# Pairing a minibinder with an edge strand of RimI

The binder covered an exposed β-strand near the N-terminus of the ribosomal protein S18 acetylase RimI from Paraburkholderia. This strand is rich in valine and isoleucine and ends in two arginines. On one side lies a helix with a largely hydrophobic face, and on the other a neighbouring strand and its turn.

Target sequence: MNDESVVVIVRREDPCTLDGRMLVDEAAACAALYAEDGGQARFCVDDVRSSRSAFVIARAVDGHAIGCGALRRLSFEVAELKRIYRRPEWRGVGALILTFLETAAHDLGYRRVVLQTREANRRAIAFYQRHGYTTTEPFGDYAGVGDARCFMKALPPPREM

Starting binder, 63 residues: MRLSEVEQMVFMLDPRGRWVDVFVRFRDGRRALERILDPDLVRRLLAASPPDFLRVFLEHERR

Backbone model:
Amino acid sequence: MNDESVVVIVRREDPCTLDGRMLVDEAAACAALYAEDGGQARFCVDDVRSSRSAFVIARAVDGHAIGCGALRRLSFEVAELKRIYRRPEWRGVGALILTFLETAAHDLGYRRVVLQTREANRRAIAFYQRHGYTTTEPFGDYAGVGDARCFMKALPPPREM
Amino acid sequence: MRLSEVEQMVFMLDPRGRWVDVFVRFRDGRRALERILDPDLVRRLLAASPPDFLRVFLEHERR
Repeated sequence: MNDESVVVIVRREDPCTLDGRMLVDEAAACAALYAEDGGQARFCVDDVRSSRSAFVIARAVDGHAIGCGALRRLSFEVAELKRIYRRPEWRGVGALILTFLETAAHDLGYRRVVLQTREANRRAIAFYQRHGYTTTEPFGDYAGVGDARCFMKALPPPREM
Repeated sequence: MRLSEVEQMVFMLDPRGRWVDVFVRFRDGRRALERILDPDLVRRLLAASPPDFLRVFLEHERR
């Protein structure tokens, strides 16, 4: 009884649902704890409603949401990951979301994935380093944000036709 | 596959609806990955709510 199987379902979902909004707000609150400027002002849902984007929710088998993540187009070859988040009692879900988003980015033709966290968020930094991310120059709006730590990971070449 | 042998099961649903990936970690440390391509099963899994998802998968596996 105490060793029940853990079943997780990861899929693209609408960020505007109740669960999507709650997870995005929770992710923003967590990020704000580490940001000298109080974090990003908002998550733009339009960035994840295009054909080259995704918003994903991880759910337990009983249907409750346990984590989320977003993928948006930064440029033709570069995708940005945002709002990667898990509820605290669900260890390992961040890695599942990261795997899903990297696979989605590859399937959408991107060659690189970038993301940002803050220098104070040592756990996130270690997490991304363990998953093959390396420090890169600030991108997008993070130029001039002194406590931002930007990461990149190269994706495999696109599949041949 | 018996659920009692499974420590973790993760379903990753293709955003374009072409497949479902199933990752299994067994309690004895074995790992398995299967990509489901059967169009009827994929359609049923994609349409299922989370409480029904595992049931649909397991019923198909027994056929």

All structures were computed, and each outcome came from comparing predicted interfaces, with nothing measured experimentally.

In the starting model, the binder's first strand paired backbone to backbone with target V6, V8 and V10, while its second helix lay over target I9 and G63. Each variant was made from, and compared with, the best design so far, called the parent sequence.

## 1. V6N, F11Y, L13A and L54I

For this binder, V6N, F11Y, L13A and L54I were predicted to hinder binding severely. In the parent, binder F11 lay against target V7 and I9, and binder L13 against target R11. The variant could not be placed reliably. An added hydroxyl and a shortened leucine may have spoiled that packing, but the four effects could not be separated.

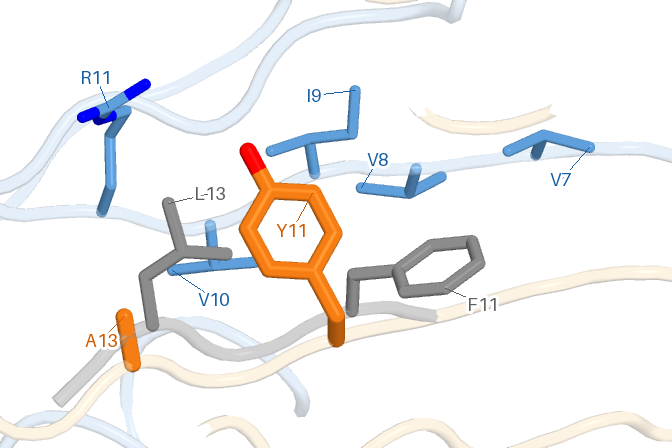
F11Y and L13A laid onto the parent's pose beside target V7 to R11, with old side chains gray, new ones orange and target residues blue. Only one of the repeated predictions is pictured each time, with dashes for its possible hydrogen bonds; a bond that most other predictions lack is treated as absent in the text.

## 2. P51V and F53Y

The pair P51V and F53Y greatly underperformed the parent sequence in the prediction. Binder V51 gained a backbone hydrogen bond to target V61, and binder Y53 stayed on target I9 while bonding to R11. However, binder L3 and L46 lost their bonds to target S5 and R11, so the new contacts may have come at the expense of the overall fit.

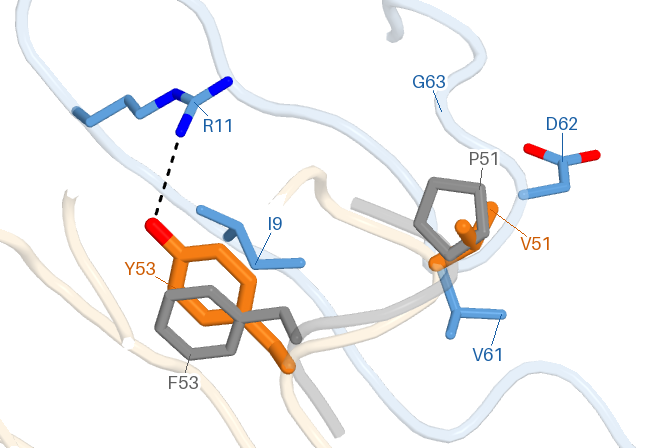
P51V and F53Y near target I9, R11, V61 and D62.

## 3. M9I and L13V

If I had to sum up the prediction for M9I with L13V in a word, it would be better. Both positions kept their backbone pairing, and binder V13 still rested on target R11. Nearby contacts shifted, with binder Q8 now meeting target V6. β-branched residues favour extended backbones, so they may have steadied the strand. Both were carried forward.

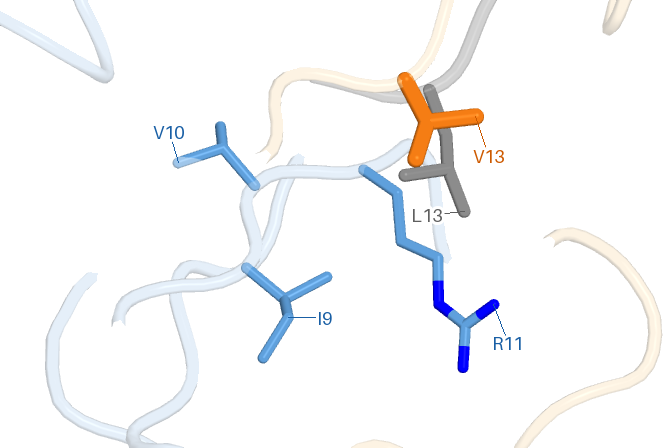
L13V beside target I9, V10 and R11.

## 4. P15R and R16M

P15R with R16M was predicted to leave binding about the same. Binder position 15 traded packing against target F100 and A104 for contact with L108 and a salt bridge to D107, but approached the like-charged target R12. Binder M16 gave up the arginine's bond to the target D107 backbone. Gains and losses seemingly cancelled, and the parent was retained.

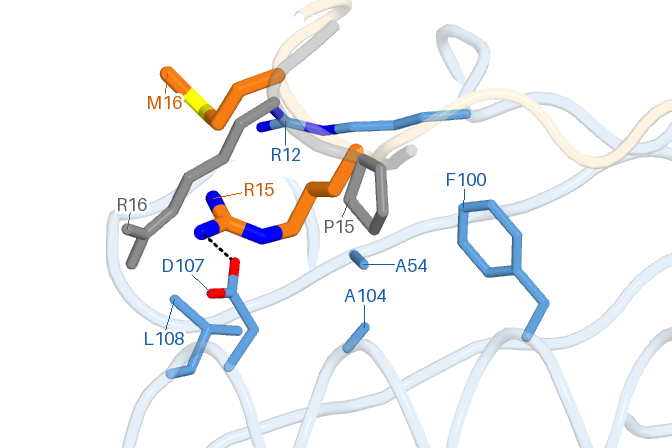
P15R and R16M among target R12, F100, A104, D107 and L108.

## 5. V10E and F53Y

Set against the parent sequence, V10E with F53Y fell far short in the modelling. No dependable pose emerged. Binder V10 had touched target L96, where a carboxylate would probably be costly to bury, though the tyrosine may also have contributed.

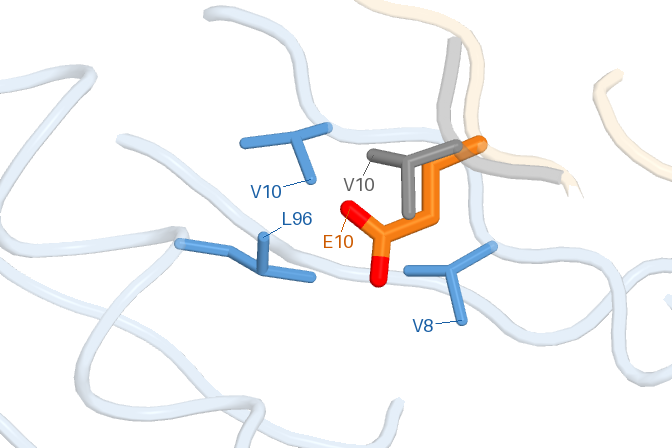
V10E laid onto the parent's pose near target V8, V10 and L96.

## 6. E7R and Q8K

In a word, the computed result for E7R with Q8K was better. Binder R7 kept the backbone bond to target V6, and binder K8 leaned on that valine as the glutamine had. These unchanged contacts did not explain the gain, although binder P15 and P50 newly reached target T103 and I9, respectively. Both substitutions joined the parent sequence.

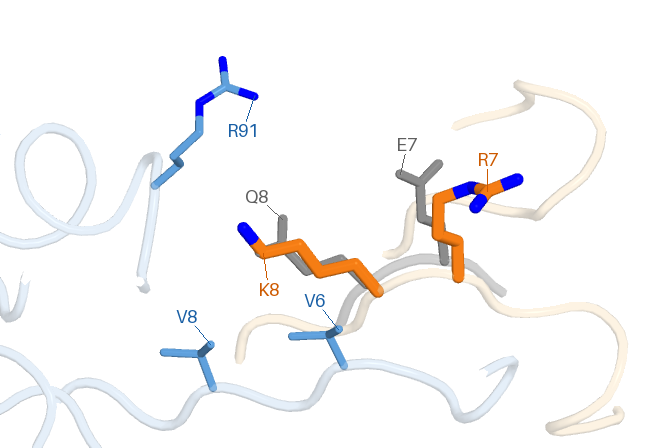
E7R and Q8K near target V6, V8 and R91.

## 7. M12E and D14E

M12E with D14E was expected to weaken binding greatly. Binder M12 had spanned target L96, T99 and F100, whereas glutamate reached only F100. Binder E14 remained close to the like-charged target D107. The likelier culprit was the charge placed in a hydrophobic patch.

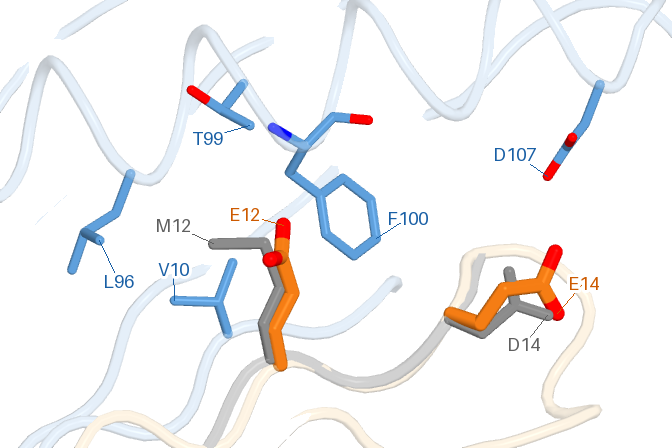
M12E and D14E facing target L96, T99, F100 and D107.

## 8. R16Q and L54K

The substitutions R16Q and L54K trailed the parent sequence by a wide predicted margin. Binder position 16 loosened its contact with target D107, and position 54 left target V61 and only grazed V7. Lysine was plausibly a poor replacement for leucine between those valines, while glutamine removed a positive charge near the aspartate.

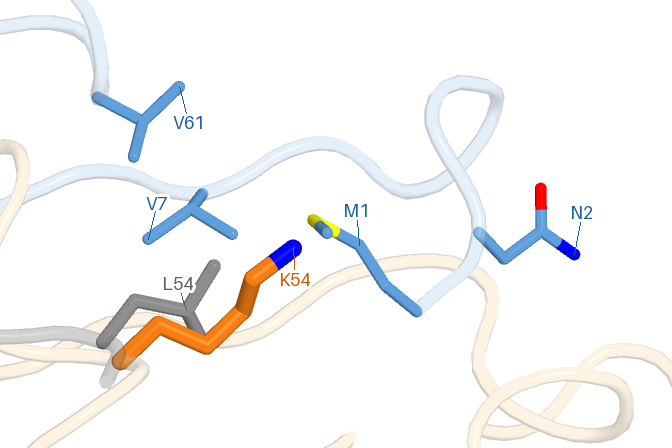
L54K near target V7 and V61.

## 9. R7V, I9M, F11Y and P51I

My short verdict on the prediction for R7V, I9M, F11Y and P51I would be much worse. Three of the substituted binder residues had supplied backbone bonds to the target strand, and the variant had no trustworthy placement. F11Y again accompanied a lost pose, but two previously adopted residues had also been replaced.

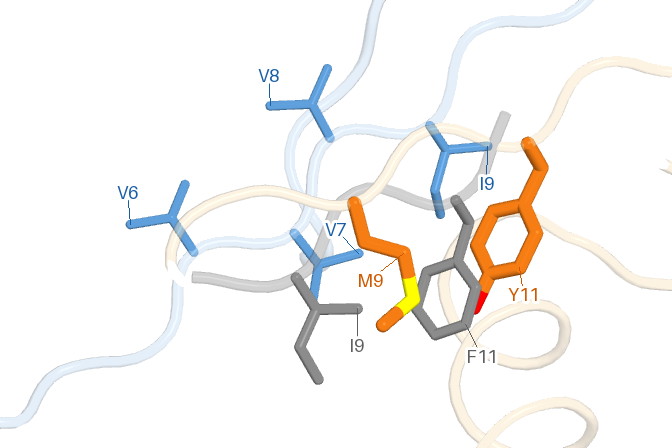
F11Y and I9M along target V6 to I9.

## 10. K8Y and D14H

For this binder, K8Y with D14H was modelled as binding-neutral. Binder Y8 covered target V6 as lysine had. Histidine removed the like-charge pairing with target D107 and settled against it, while binder R16 formed a salt bridge there. This attractive chemistry brought no clear net gain, and neither substitution was kept.

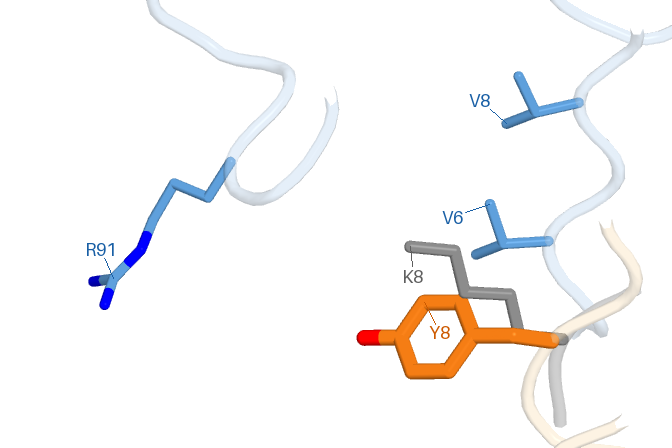
K8Y beside target V6, V8 and R91.

## 11. M12L and R27E

M12L with R27E heavily underperformed the parent sequence in the calculation. Binder L12 touched target V10, T99 and F100 but missed L96. Binder E27 lost the arginine's bond to the backbone of target D3, whose side chain could also repel it. Either the shorter reach or the charge reversal could have been responsible.

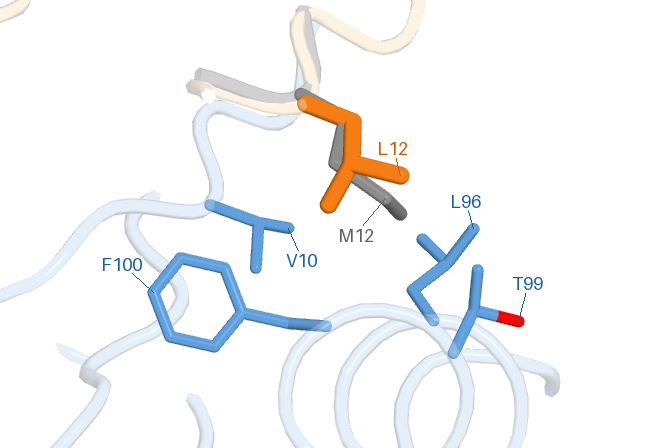
M12L facing target V10, L96, T99 and F100.

## 12. V6T and L33P

The word for V6T with L33P, as predicted, was better. Binder T6 kept its backbone bond to target S5 and added another hydrogen bond, as its hydroxyl allows. Binder position 33 made no lasting target contact before or after. Threonine was thus the more visible explanation, though an indirect effect of proline remained possible. Both were carried forward.

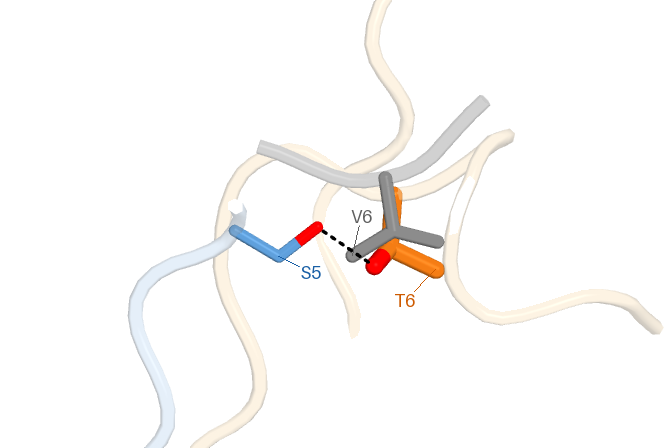
V6T beside target S5.

## 13. L3W and L46Y

L3W with L46Y was predicted to impair binding badly. The tryptophan left target S5 for a broad patch including V6, V8, W90, R91 and V93, while binder Y46 kept its backbone bond to target R11. Binder T6 lost a bond to target S5, and binder K8 came off target V6. Accommodating the large ring may have disturbed the start of the strand.

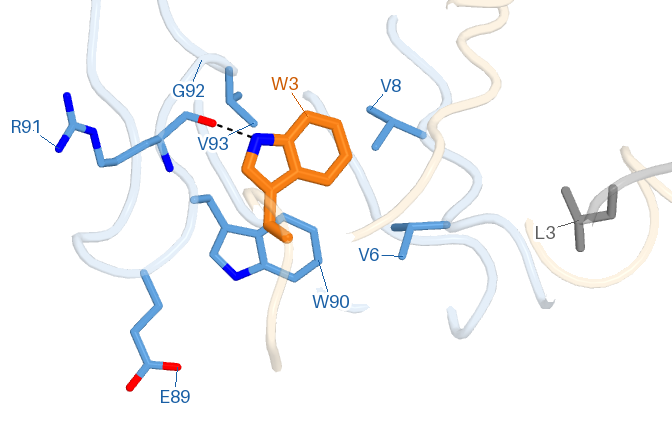
L3W near target V6, V8, W90, R91 and V93, with the old binder laid onto the new pose.

## 14. M12F, G17R, P51A and F53I

The set M12F, G17R, P51A and F53I outperformed the parent sequence in the prediction. Binder F12 covered target V10, L96, T99 and F100, as methionine had, but with a rigid ring. Binder R17 added a salt bridge to target D107, while binder A51 and I53 met target D62 and I9.

The pairing also lengthened, with binder V13 bonding to the backbone of target R12 and binder D14 forming a salt bridge to that arginine. No single substitution could take the credit, and all four were kept.

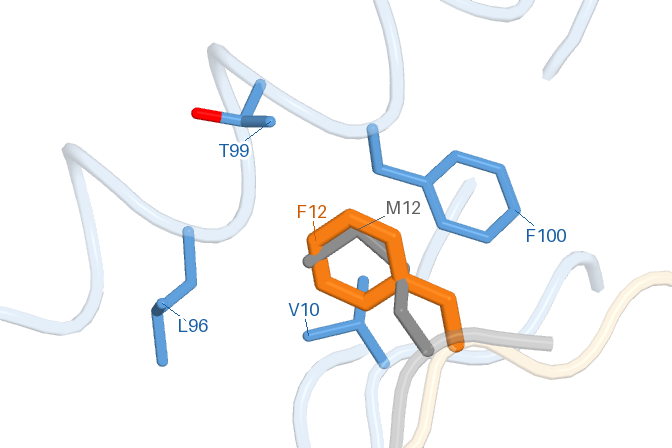
M12F against target V10, L96, T99 and F100.

## 15. F11Y and R27Q

Put briefly, the forecast for F11Y with R27Q was far worse. No convincing pose remained. Glutamine could not reproduce the salt bridge from binder R27 to target D3. Still, this was the third lost pose involving F11Y, suggesting that a hydroxyl was unwelcome where the ring met target V7 and I9.

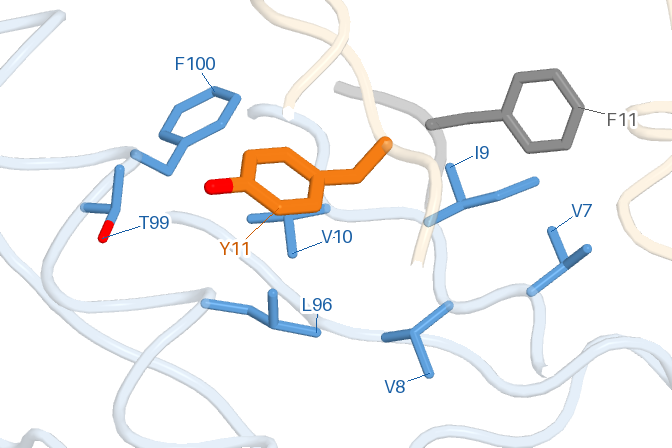
F11Y beside target V7 to V10, with L96, T99 and F100 also drawn.

## 16. I9R, F12Q, A51F and I53V

Together, I9R, F12Q, A51F and I53V were computed to hinder binding sharply. The binder's placement became uncertain, leaving no new contacts to interpret. Losing the ring against the target helix and a β-branched residue from the paired strand were both plausible causes.

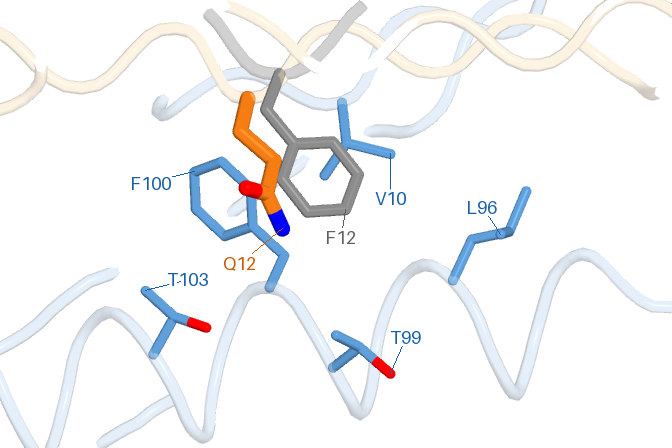
F12Q near target V10, L96, T99, F100 and T103.

## 17. T6V and V13P

In predicted standing, T6V with V13P came far below the parent sequence. Binder position 6 lost its bonds to target S5. Binder P13 still touched target R11 but no longer paired with target V10 and R12. Proline lacks an amide hydrogen, so the variant probably frayed that end of the strand while loosening the other.

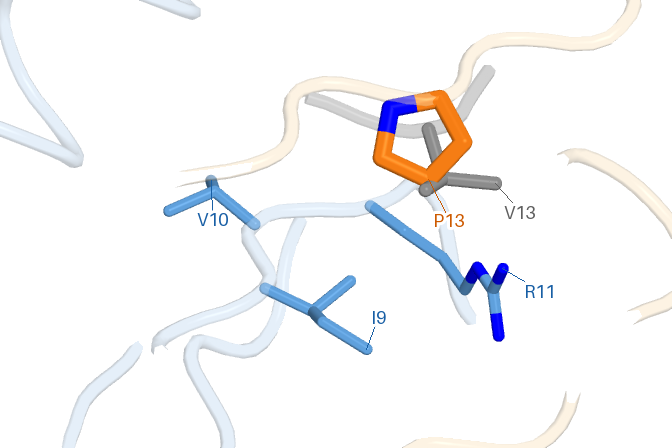
V13P beside target I9, V10 and R11.

## 18. R7F, K8R, F12Y and A51S

I would sum up the modelled result of R7F, K8R, F12Y and A51S as much worse. Binder positions 7 and 8 slipped from target V6, and binder L3 and T6 lost their bonds to target S5. Binder Y12 missed target L96, while binder S51 stayed on target D62. Both the lifted strand and the more polar ring may have mattered.

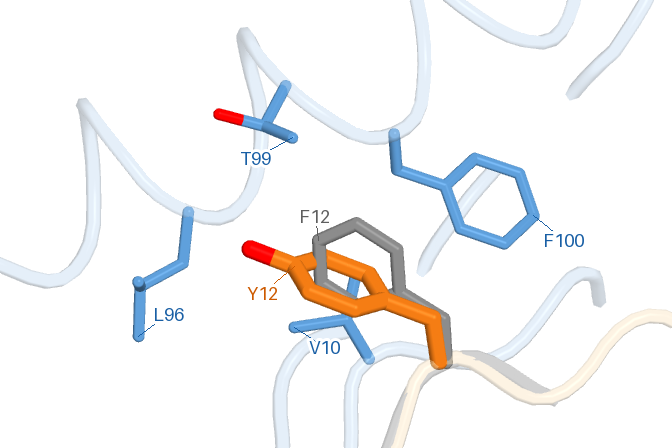
F12Y facing target V10, L96, T99 and F100.

## 19. F12L and L54Q

For this binder, F12L with L54Q was predicted to reduce binding greatly. Leucine retained target V10 and F100 but lost L96 and T99, and binder position 54 shifted from target V61 to V7. Hydrophobic coverage apparently suffered on both sides of the paired strand.

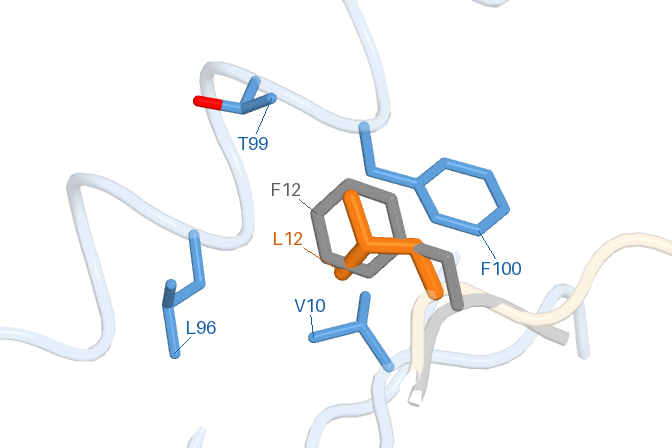
F12L facing target V10, L96, T99 and F100.

## What the target wants from a binder

The best design was variant 14, predicted to be far better than the start. It carried V6T, E7R, Q8K, M9I, M12F, L13V, G17R, L33P, P51A and F53I.

Final sequence: MRLSETRKIVFFVDPRRRWVDVFVRFRDGRRAPERILDPDLVRRLLAASPADILRVFLEHERR

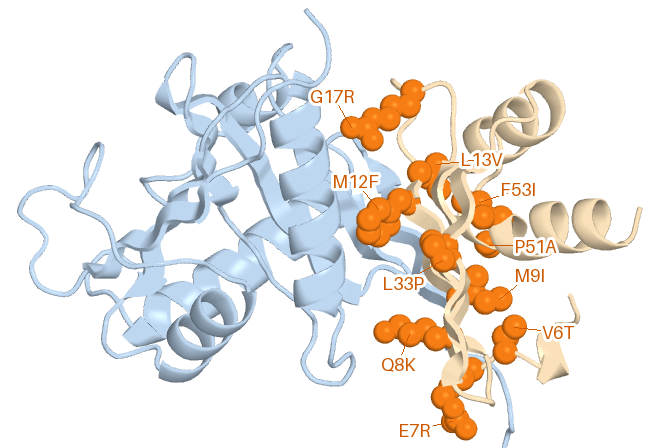
The final complex, with the target pale blue, the binder pale orange and side chains that differ from the start as orange spheres.

The predictions favoured a binder strand paired along target V6 to R12, with β-branched residues at binder positions 9 and 13. Hydrophobic side chains flanked it: binder F11 on target V7 and I9, binder V10 on target L96, and binder F12 across target V10, L96, T99 and F100. Methionine also spanned that last patch. From the second helix, binder I53 and L54 covered target I9 and V61.

At the rim, the favoured design offered polar partners: binder T6 for target S5, binder D14 for target R12, and arginines at binder positions 17 and 27 for target D107 and D3.

Because substitutions always came in groups, each preference remained an inference. The predictions argued against tyrosine at binder positions 11 and 53, leucine or polar residues at 12, proline at 13, glutamate at 10, polar residues at 54 and loss of the arginine at 27. They also disfavoured extra contacts gained at the expense of those anchoring the strand.